User: The target is the IrrE N-terminal-like domain-containing protein from Bacillota.

Target sequence: MQYEKLLIEADQHGVDIYEKPMQKRNKGLYCDKVIWINKYINTSTEKACVLAEELGHYHTSAGNILDQKNLNNIKQEKQARTWAYEKLVPLKKIIKAHKDGPKNKYELAEYLGVTEDFLEKAIERYIEKFGLSVKYKDYVICFEPLGVIEWFDNKNF

Starting binder: MNYEYLKFRFLDGFEIIVEIPASELNEEVLREIIVVVPKYYREKVKRGSSPRKVLEKYPFWRR

Predicted structure:
């Protein structure tokens, strides 16, 4: 589901996706609007996470080609992963999930269509970016432990 | 007396409702509530902790 949506999005941007045999340590690669996904990845959920990270390189690297000669690799990876986290684990879906009933991180990861590892890393990145909480519209999201805060009408109390 | 109600909903479905007089609620108090309630939830998840023990450490809940 997420994987298919990301494939469609990549096609709309002219990014070519290939599933290729790759060594186990290599999940995916991005270069010049071409993405390789390791065909031996066992689940479409993990493939979606990998594809989002590679699309992150497409979306975040195009404007800074001239600065790539420095210690860019660490910064570029962080920017690409941040794009992927925000794409697959947007704040609005975290809020919606608290209304719709996932009961733990495993169920939340399933609800979002991501691996548990991807979800944990996304939350860690949000803590780095925003601190322990962030305001989103009429809500506040707490990241550790994960929770949502809203004004409560006492009419049903 | 007018009250404001804040509902904290955590991932496991645990909910904490904070009742505070509207005259006592401002941005500073809200920021403190946002820090205190997740700490209380963490204490509740660790069995043996009670809500009153955590609240006693943060007296603005009581006044």

Every structure and outcome here is a prediction, and none comes from measurement. What happens with the binder mutation p.Phe10Tyr?

Model: Phe10, in the binder's first strand, rests against target Pro145 and Gly147. The modelled interface improves greatly, and this candidate becomes the baseline, the design that new mutations are built on and compared with. Tyr10 keeps those contacts and adds target Leu146. Nearby, binder Arg9 gains a salt bridge to target Glu150, while binder Leu11 reaches target His98 but loses its backbone hydrogen bond to Leu146. The benefit may come from this local rearrangement as much as from the added hydroxyl itself.

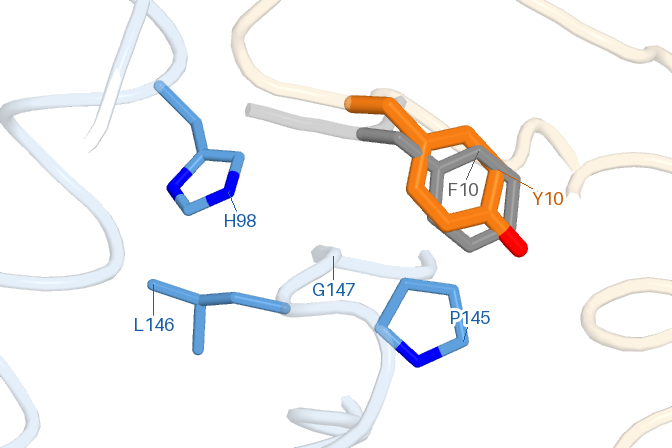
Close-up of p.Phe10Tyr, with the old side chain gray, the new one orange, and target His98, Pro145, Leu146 and Gly147 blue. Here and below, any dashes link polar atoms that lie close in one sampled model; the description keeps to bonds found in a majority of the models.

User: What about p.Tyr5Leu together with p.Lys7Ile?

Model: Both lie in the first strand and touch target Phe152, and Tyr5 also hydrogen-bonds to target Asn154. Predicted binding is weaker, so the baseline stays. The backbone hydrogen bonds survive, but Leu5 loses the packing against Phe152 and the hydrogen bond to Asn154. Losing the tyrosine is a plausible cause, though the two mutations cannot be separated here.

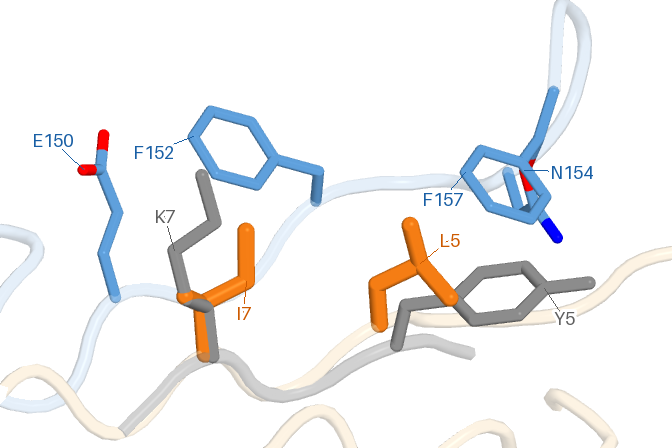
Mutations p.Tyr5Leu and p.Lys7Ile beside target Glu150, Phe152, Asn154 and Phe157.

User: How does p.Leu11Val fare?

Model: Leu11 sits in the loop after the first strand, among target His98, Lys103, Asn104 and Leu108. The predicted effect is strongly negative, and leucine stays. This candidate cannot be placed reliably on the target, so its contacts are unknown. Valine is shorter and branches closer to the backbone, and may fail to fill the space leucine occupies.

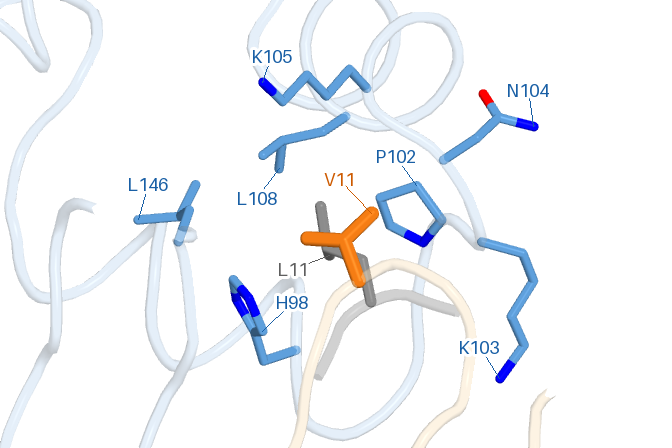
The site of p.Leu11Val, with target residues including His98, Lys103, Asn104 and Leu108.

User: And p.Tyr5Ala?

Model: Binder Tyr5 lies against target Phe152 and Asn154, hydrogen-bonding to both. This mutation is expected to hurt badly and is dropped. Ala5 retains the backbone bond to Phe152 and touches target Phe157, but the tyrosine's other contacts vanish. Backbone pairing apparently cannot make up for the missing ring.

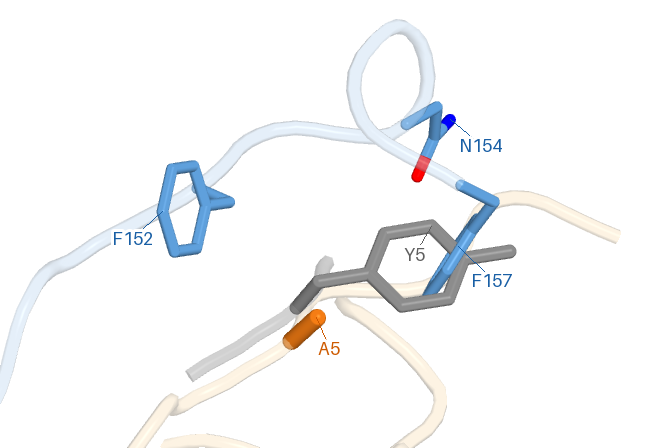
Mutation p.Tyr5Ala with target Phe152, Asn154 and Phe157.

User: What does p.Glu4Lys do?

Model: Glu4, in the first strand, only grazes target Trp151. Predicted binding is stronger, and Lys4 joins the baseline. It forms a salt bridge with target Asp153, so the likely gain is a positive charge replacing a negative one near that acid. Binder Tyr5 also reaches target Asp153 and Lys155, and binder Lys53 bonds to the backbone of target Phe157, although binder Arg9 loses its salt bridge.

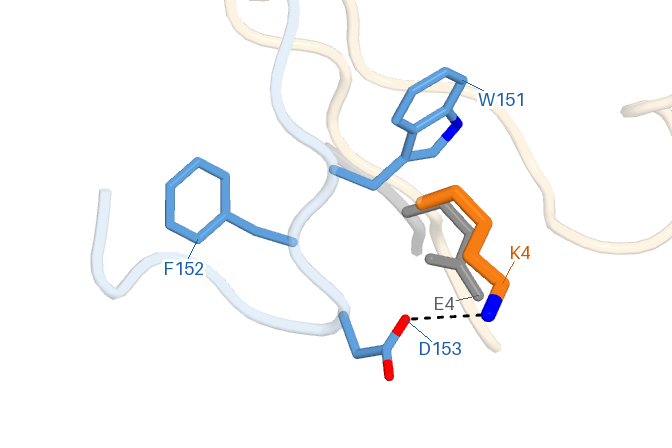
Target Trp151, Phe152 and Asp153 around p.Glu4Lys.

User: What is predicted for p.Arg52Lys?

Model: Arg52 is in a binder loop and has no lasting contact with the target. The modelled interface deteriorates sharply, so arginine is retained. Lys52 makes no lasting contact either, and binder Leu6 newly touches target Ile149. These contacts do not explain the loss; a role for arginine in the binder's own fold is only a guess.

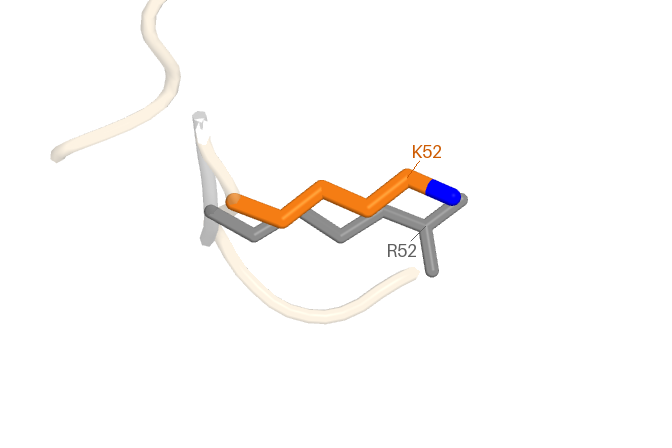
Close-up of p.Arg52Lys, with no target residue near enough to draw.

User: How about p.Tyr10Arg?

Model: Binder Tyr10 lies along target Pro145, Leu146 and Gly147. The mutation is predicted to be very harmful, and the baseline is unchanged. No dependable bound arrangement emerges. A long, charged side chain probably suits this largely nonpolar stretch poorly, since shedding water from a charge is costly without a partner for it.

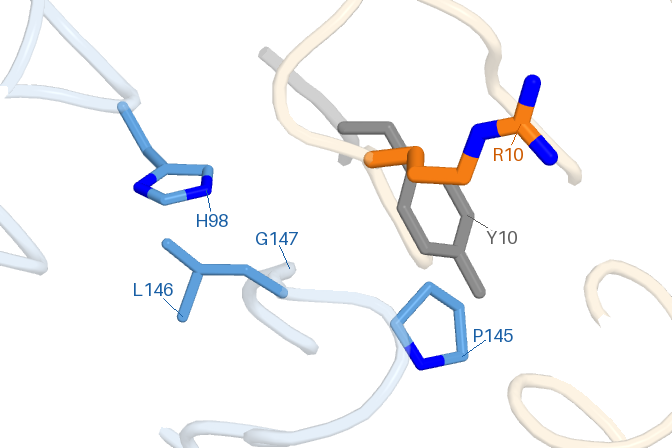
Mutation p.Tyr10Arg beside target His98, Pro145, Leu146 and Gly147.

User: What follows from p.Lys53Arg?

Model: Lys53, in the binder's third strand, leans on the target's terminal Phe157 and hydrogen-bonds to its backbone. The predicted effect is positive, and Arg53 is carried forward. It makes the same contacts, so they offer no clear explanation. Its flat guanidinium group may fit the ring better or allow better hydrogen-bond geometry.

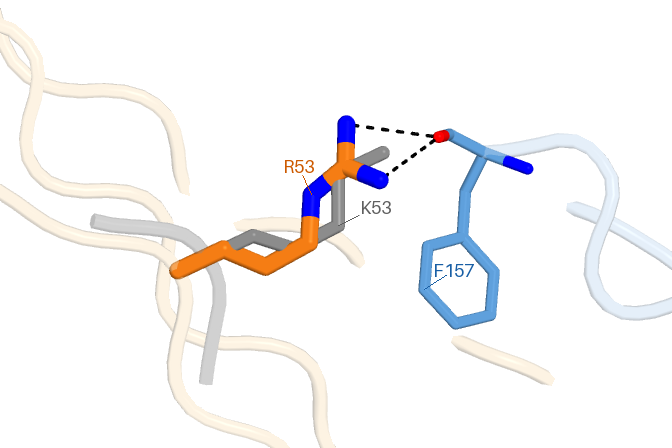
Mutation p.Lys53Arg next to target Phe157.

User: And p.Tyr3Phe?

Model: Tyr3, early in the first strand, just brushes target Phe152 and Asp153. Predicted binding is about the same, and the baseline keeps tyrosine. Phe3 has only a glancing contact with Asp153, suggesting that the hydroxyl does little at this fringe of the interface.

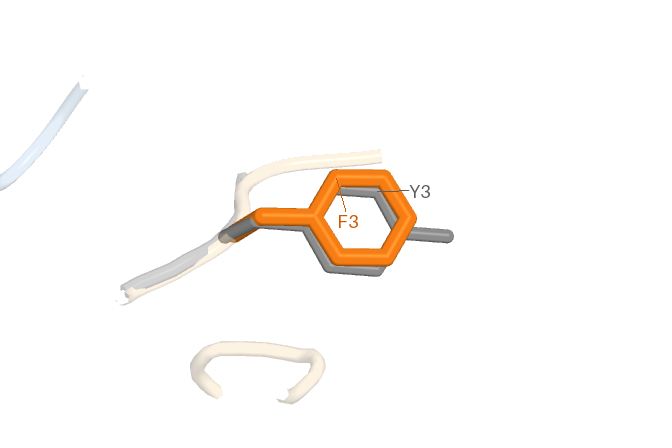
The site of p.Tyr3Phe, where no target residue is close enough to show.

User: What about a candidate with p.Phe8Val and p.Ile17Val?

Model: Phe8, in the first strand, touches target Ile149, and Ile17, in the second, touches target Phe157. The pair is predicted to be harmless but offers no gain and is not adopted. Each valine keeps its predecessor's partner. Binder Ile34 trades target Ile149 for Ser133 and Cys142, and binder Tyr10 loses target Leu146. The surface seems able to repack around smaller hydrophobic residues.

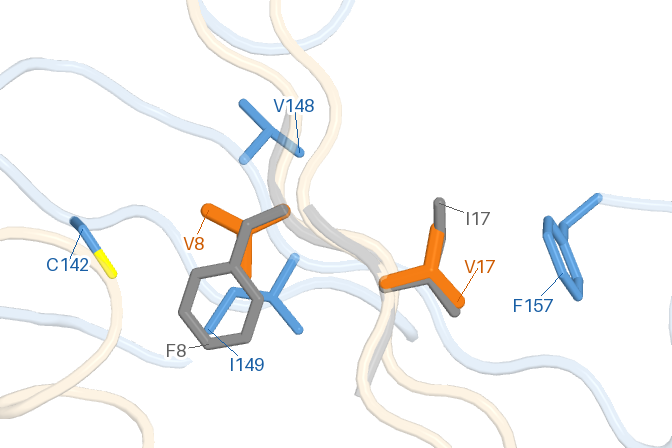
Mutations p.Phe8Val and p.Ile17Val with target Cys142, Val148, Ile149 and Phe157.

User: What does p.Tyr41Lys change?

Model: Tyr41, on the binder's helix, sits against target Pro145. The modelled interface deteriorates, so Tyr41 remains. Lys41 scarcely reaches the proline. Aromatic rings often stack well on proline, and a flexible, charged chain probably cannot supply a comparable surface.

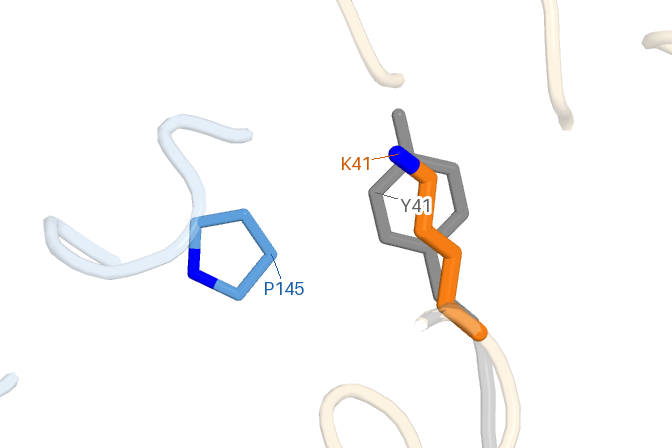
Mutation p.Tyr41Lys beside target Pro145.

User: How does p.Tyr5Ile compare with the baseline?

Model: Binder Tyr5 now contacts target Phe152, Asp153, Asn154, Lys155 and Phe157. Predicted binding is much weaker, and the candidate is set aside. Ile5 keeps the backbone bond and both phenylalanines but loses the polar residues between them. Binder Arg53 also lets go of Phe157, while binder Tyr3 gains a backbone bond to Asn154. Hydrophobicity alone seems insufficient to hold the target's tail in the same arrangement.

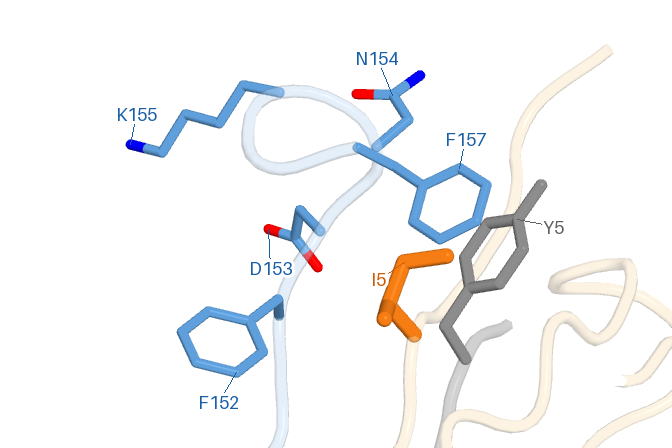
Target Phe152, Asp153, Asn154, Lys155 and Phe157 around p.Tyr5Ile.

User: What happens with p.Lys7Trp?

Model: Binder Lys7 pairs its backbone with target Glu150 and rests on target Phe152. The mutation is expected to hurt, and lysine stays. Trp7 preserves both interactions, but binder Arg9 loses its hydrogen bond to the backbone of target His98 and gains a salt bridge to Glu150. The bulky ring may disturb its neighbours without finding a new partner of its own.

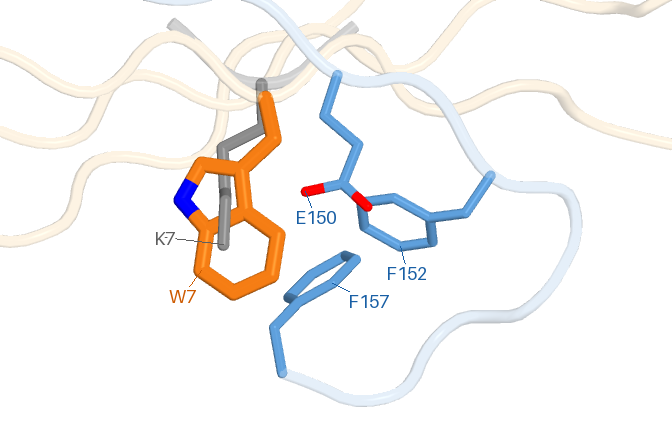
Mutation p.Lys7Trp with target Glu150, Phe152 and Phe157.

User: And p.Arg42Met?

Model: Arg42, on the binder's helix, touches target Pro145 and forms a salt bridge with target Glu144. The predicted effect is neutral, leaving the baseline as it is. Met42 keeps only the proline contact. The salt bridge apparently adds little, as is common when water competes for the charges.

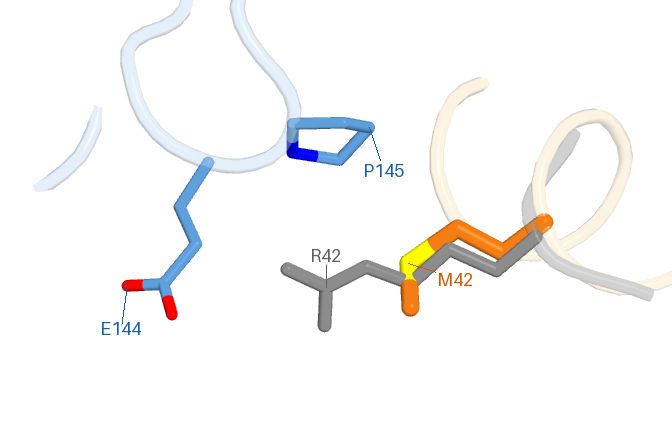
Mutation p.Arg42Met near target Glu144 and Pro145.

User: What about combining p.Leu11Met and p.Arg53Leu?

Model: Binder Leu11 nestles against target His98, Asn104 and Leu108, while binder Arg53 holds target Phe157. The modelled interface deteriorates severely, and neither mutation is kept. Met11 retains His98 but exchanges the others for target Pro102. Leu53 loses the hydrogen bond and hardly meets Phe157. Either change could be responsible, and a new salt bridge from binder Glu19 to target Lys155 does not compensate.

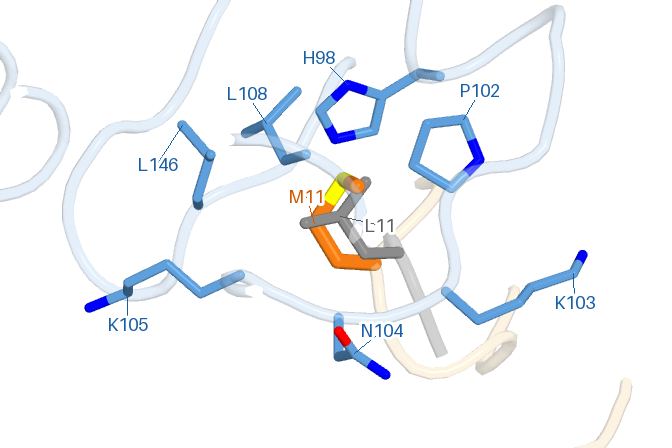
Mutation p.Leu11Met among target residues including His98, Pro102, Asn104 and Leu108.

User: How does p.Leu30Met fare?

Model: Leu30, on the binder's helix, contacts target Trp151. Predicted binding is essentially unchanged, so leucine remains. Met30 keeps Trp151 and also reaches target Ile149. Either hydrophobic residue seems adequate, with the extra contact perhaps offset by the cost of ordering a more flexible chain.

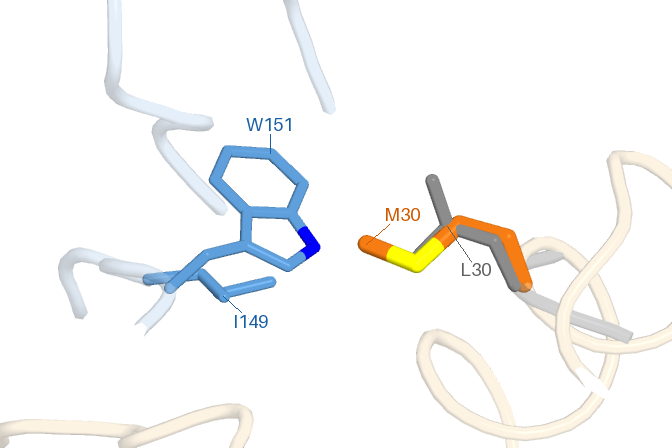
Mutation p.Leu30Met beside target Ile149 and Trp151.

User: What is predicted for p.Tyr5Asn?

Model: Binder Tyr5 spans target Phe152 through Lys155, along with Phe157. The predicted effect is strongly negative, and tyrosine stays. Asn5 maintains the backbone bond to Phe152 but packs only against Phe157. As small, aliphatic and polar replacements all fall short, the position probably needs the reach and broad face of the tyrosine.

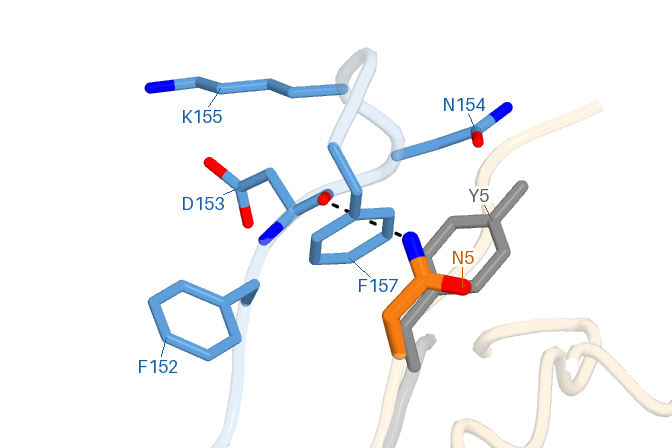
The site of p.Tyr5Asn, with target Phe152, Asp153, Asn154, Lys155 and Phe157.

User: And p.Tyr10Ala with p.Lys44Leu?

Model: Binder Tyr10 covers target Pro145, Leu146 and Gly147, whereas Lys44, on the binder's helix, has no persistent target contact. The pair is predicted to be helpful and becomes the baseline. Ala10 only skims target His98, Leu146 and Gly147, and Leu44 likewise has no stable target partner. Binder Phe8 gains target Cys142 and Gly147, and binder Leu6 gains target Ile149, while binder Tyr5 loses packing against target Phe152 and Asp153. Alanine may let the strand settle differently, or leucine may stabilize the helix, but neither can be credited alone.

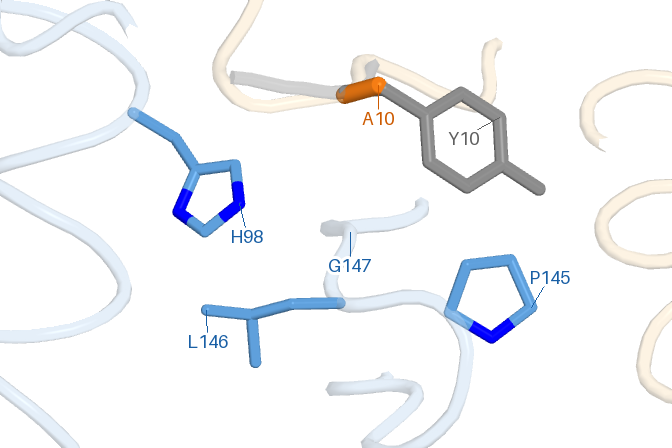
Mutation p.Tyr10Ala with target His98, Pro145, Leu146 and Gly147.

User: Which candidate is best overall?

Model: It is the one carrying p.Glu4Lys, p.Phe10Ala, p.Lys44Leu and p.Lys53Arg relative to the start, with position 10 having passed through tyrosine. Its predicted binding is much stronger than the starting binder's.

Final sequence: MNYKYLKFRALDGFEIIVEIPASELNEEVLREIIVVVPKYYRELVKRGSSPRRVLEKYPFWRR

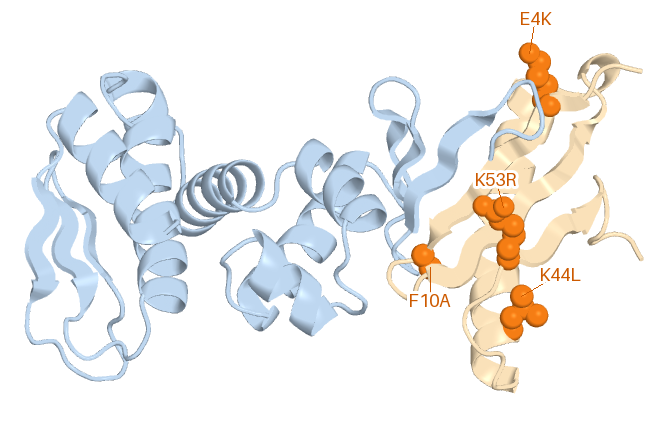
The whole final complex, with the target pale blue, the binder pale orange and side chains that differ from the start as orange spheres.

User: What does this target want from a binder?

Model: The predictions favor a binder strand whose positions 5, 7 and 9 pair through the backbone with target Phe152, Glu150 and Val148. At one end, they favor tyrosine at binder position 5 against the target's tail, supported by lysine at 4 for target Asp153 and arginine at 53 for target Phe157. At the other, they favor leucine at 11 against target His98, Asn104 and Leu108. Hydrophobic binder residues at 6, 8, 30 and 34 cover target Trp151, Ile149, Cys142 and Val140, with some latitude at 8 and 30, and tyrosine at 41 suits target Pro145. Binder position 10 accepts tyrosine, or alanine alongside Leu44, while 3 and 42 tolerate the substitutions tried.

In the binder, the predictions argue against replacing Tyr5 with smaller side chains, shortening Leu11, putting positive charge at 10 or 41, or placing tryptophan at 7. They also favor keeping Arg52, even though it has no steady hold on the target.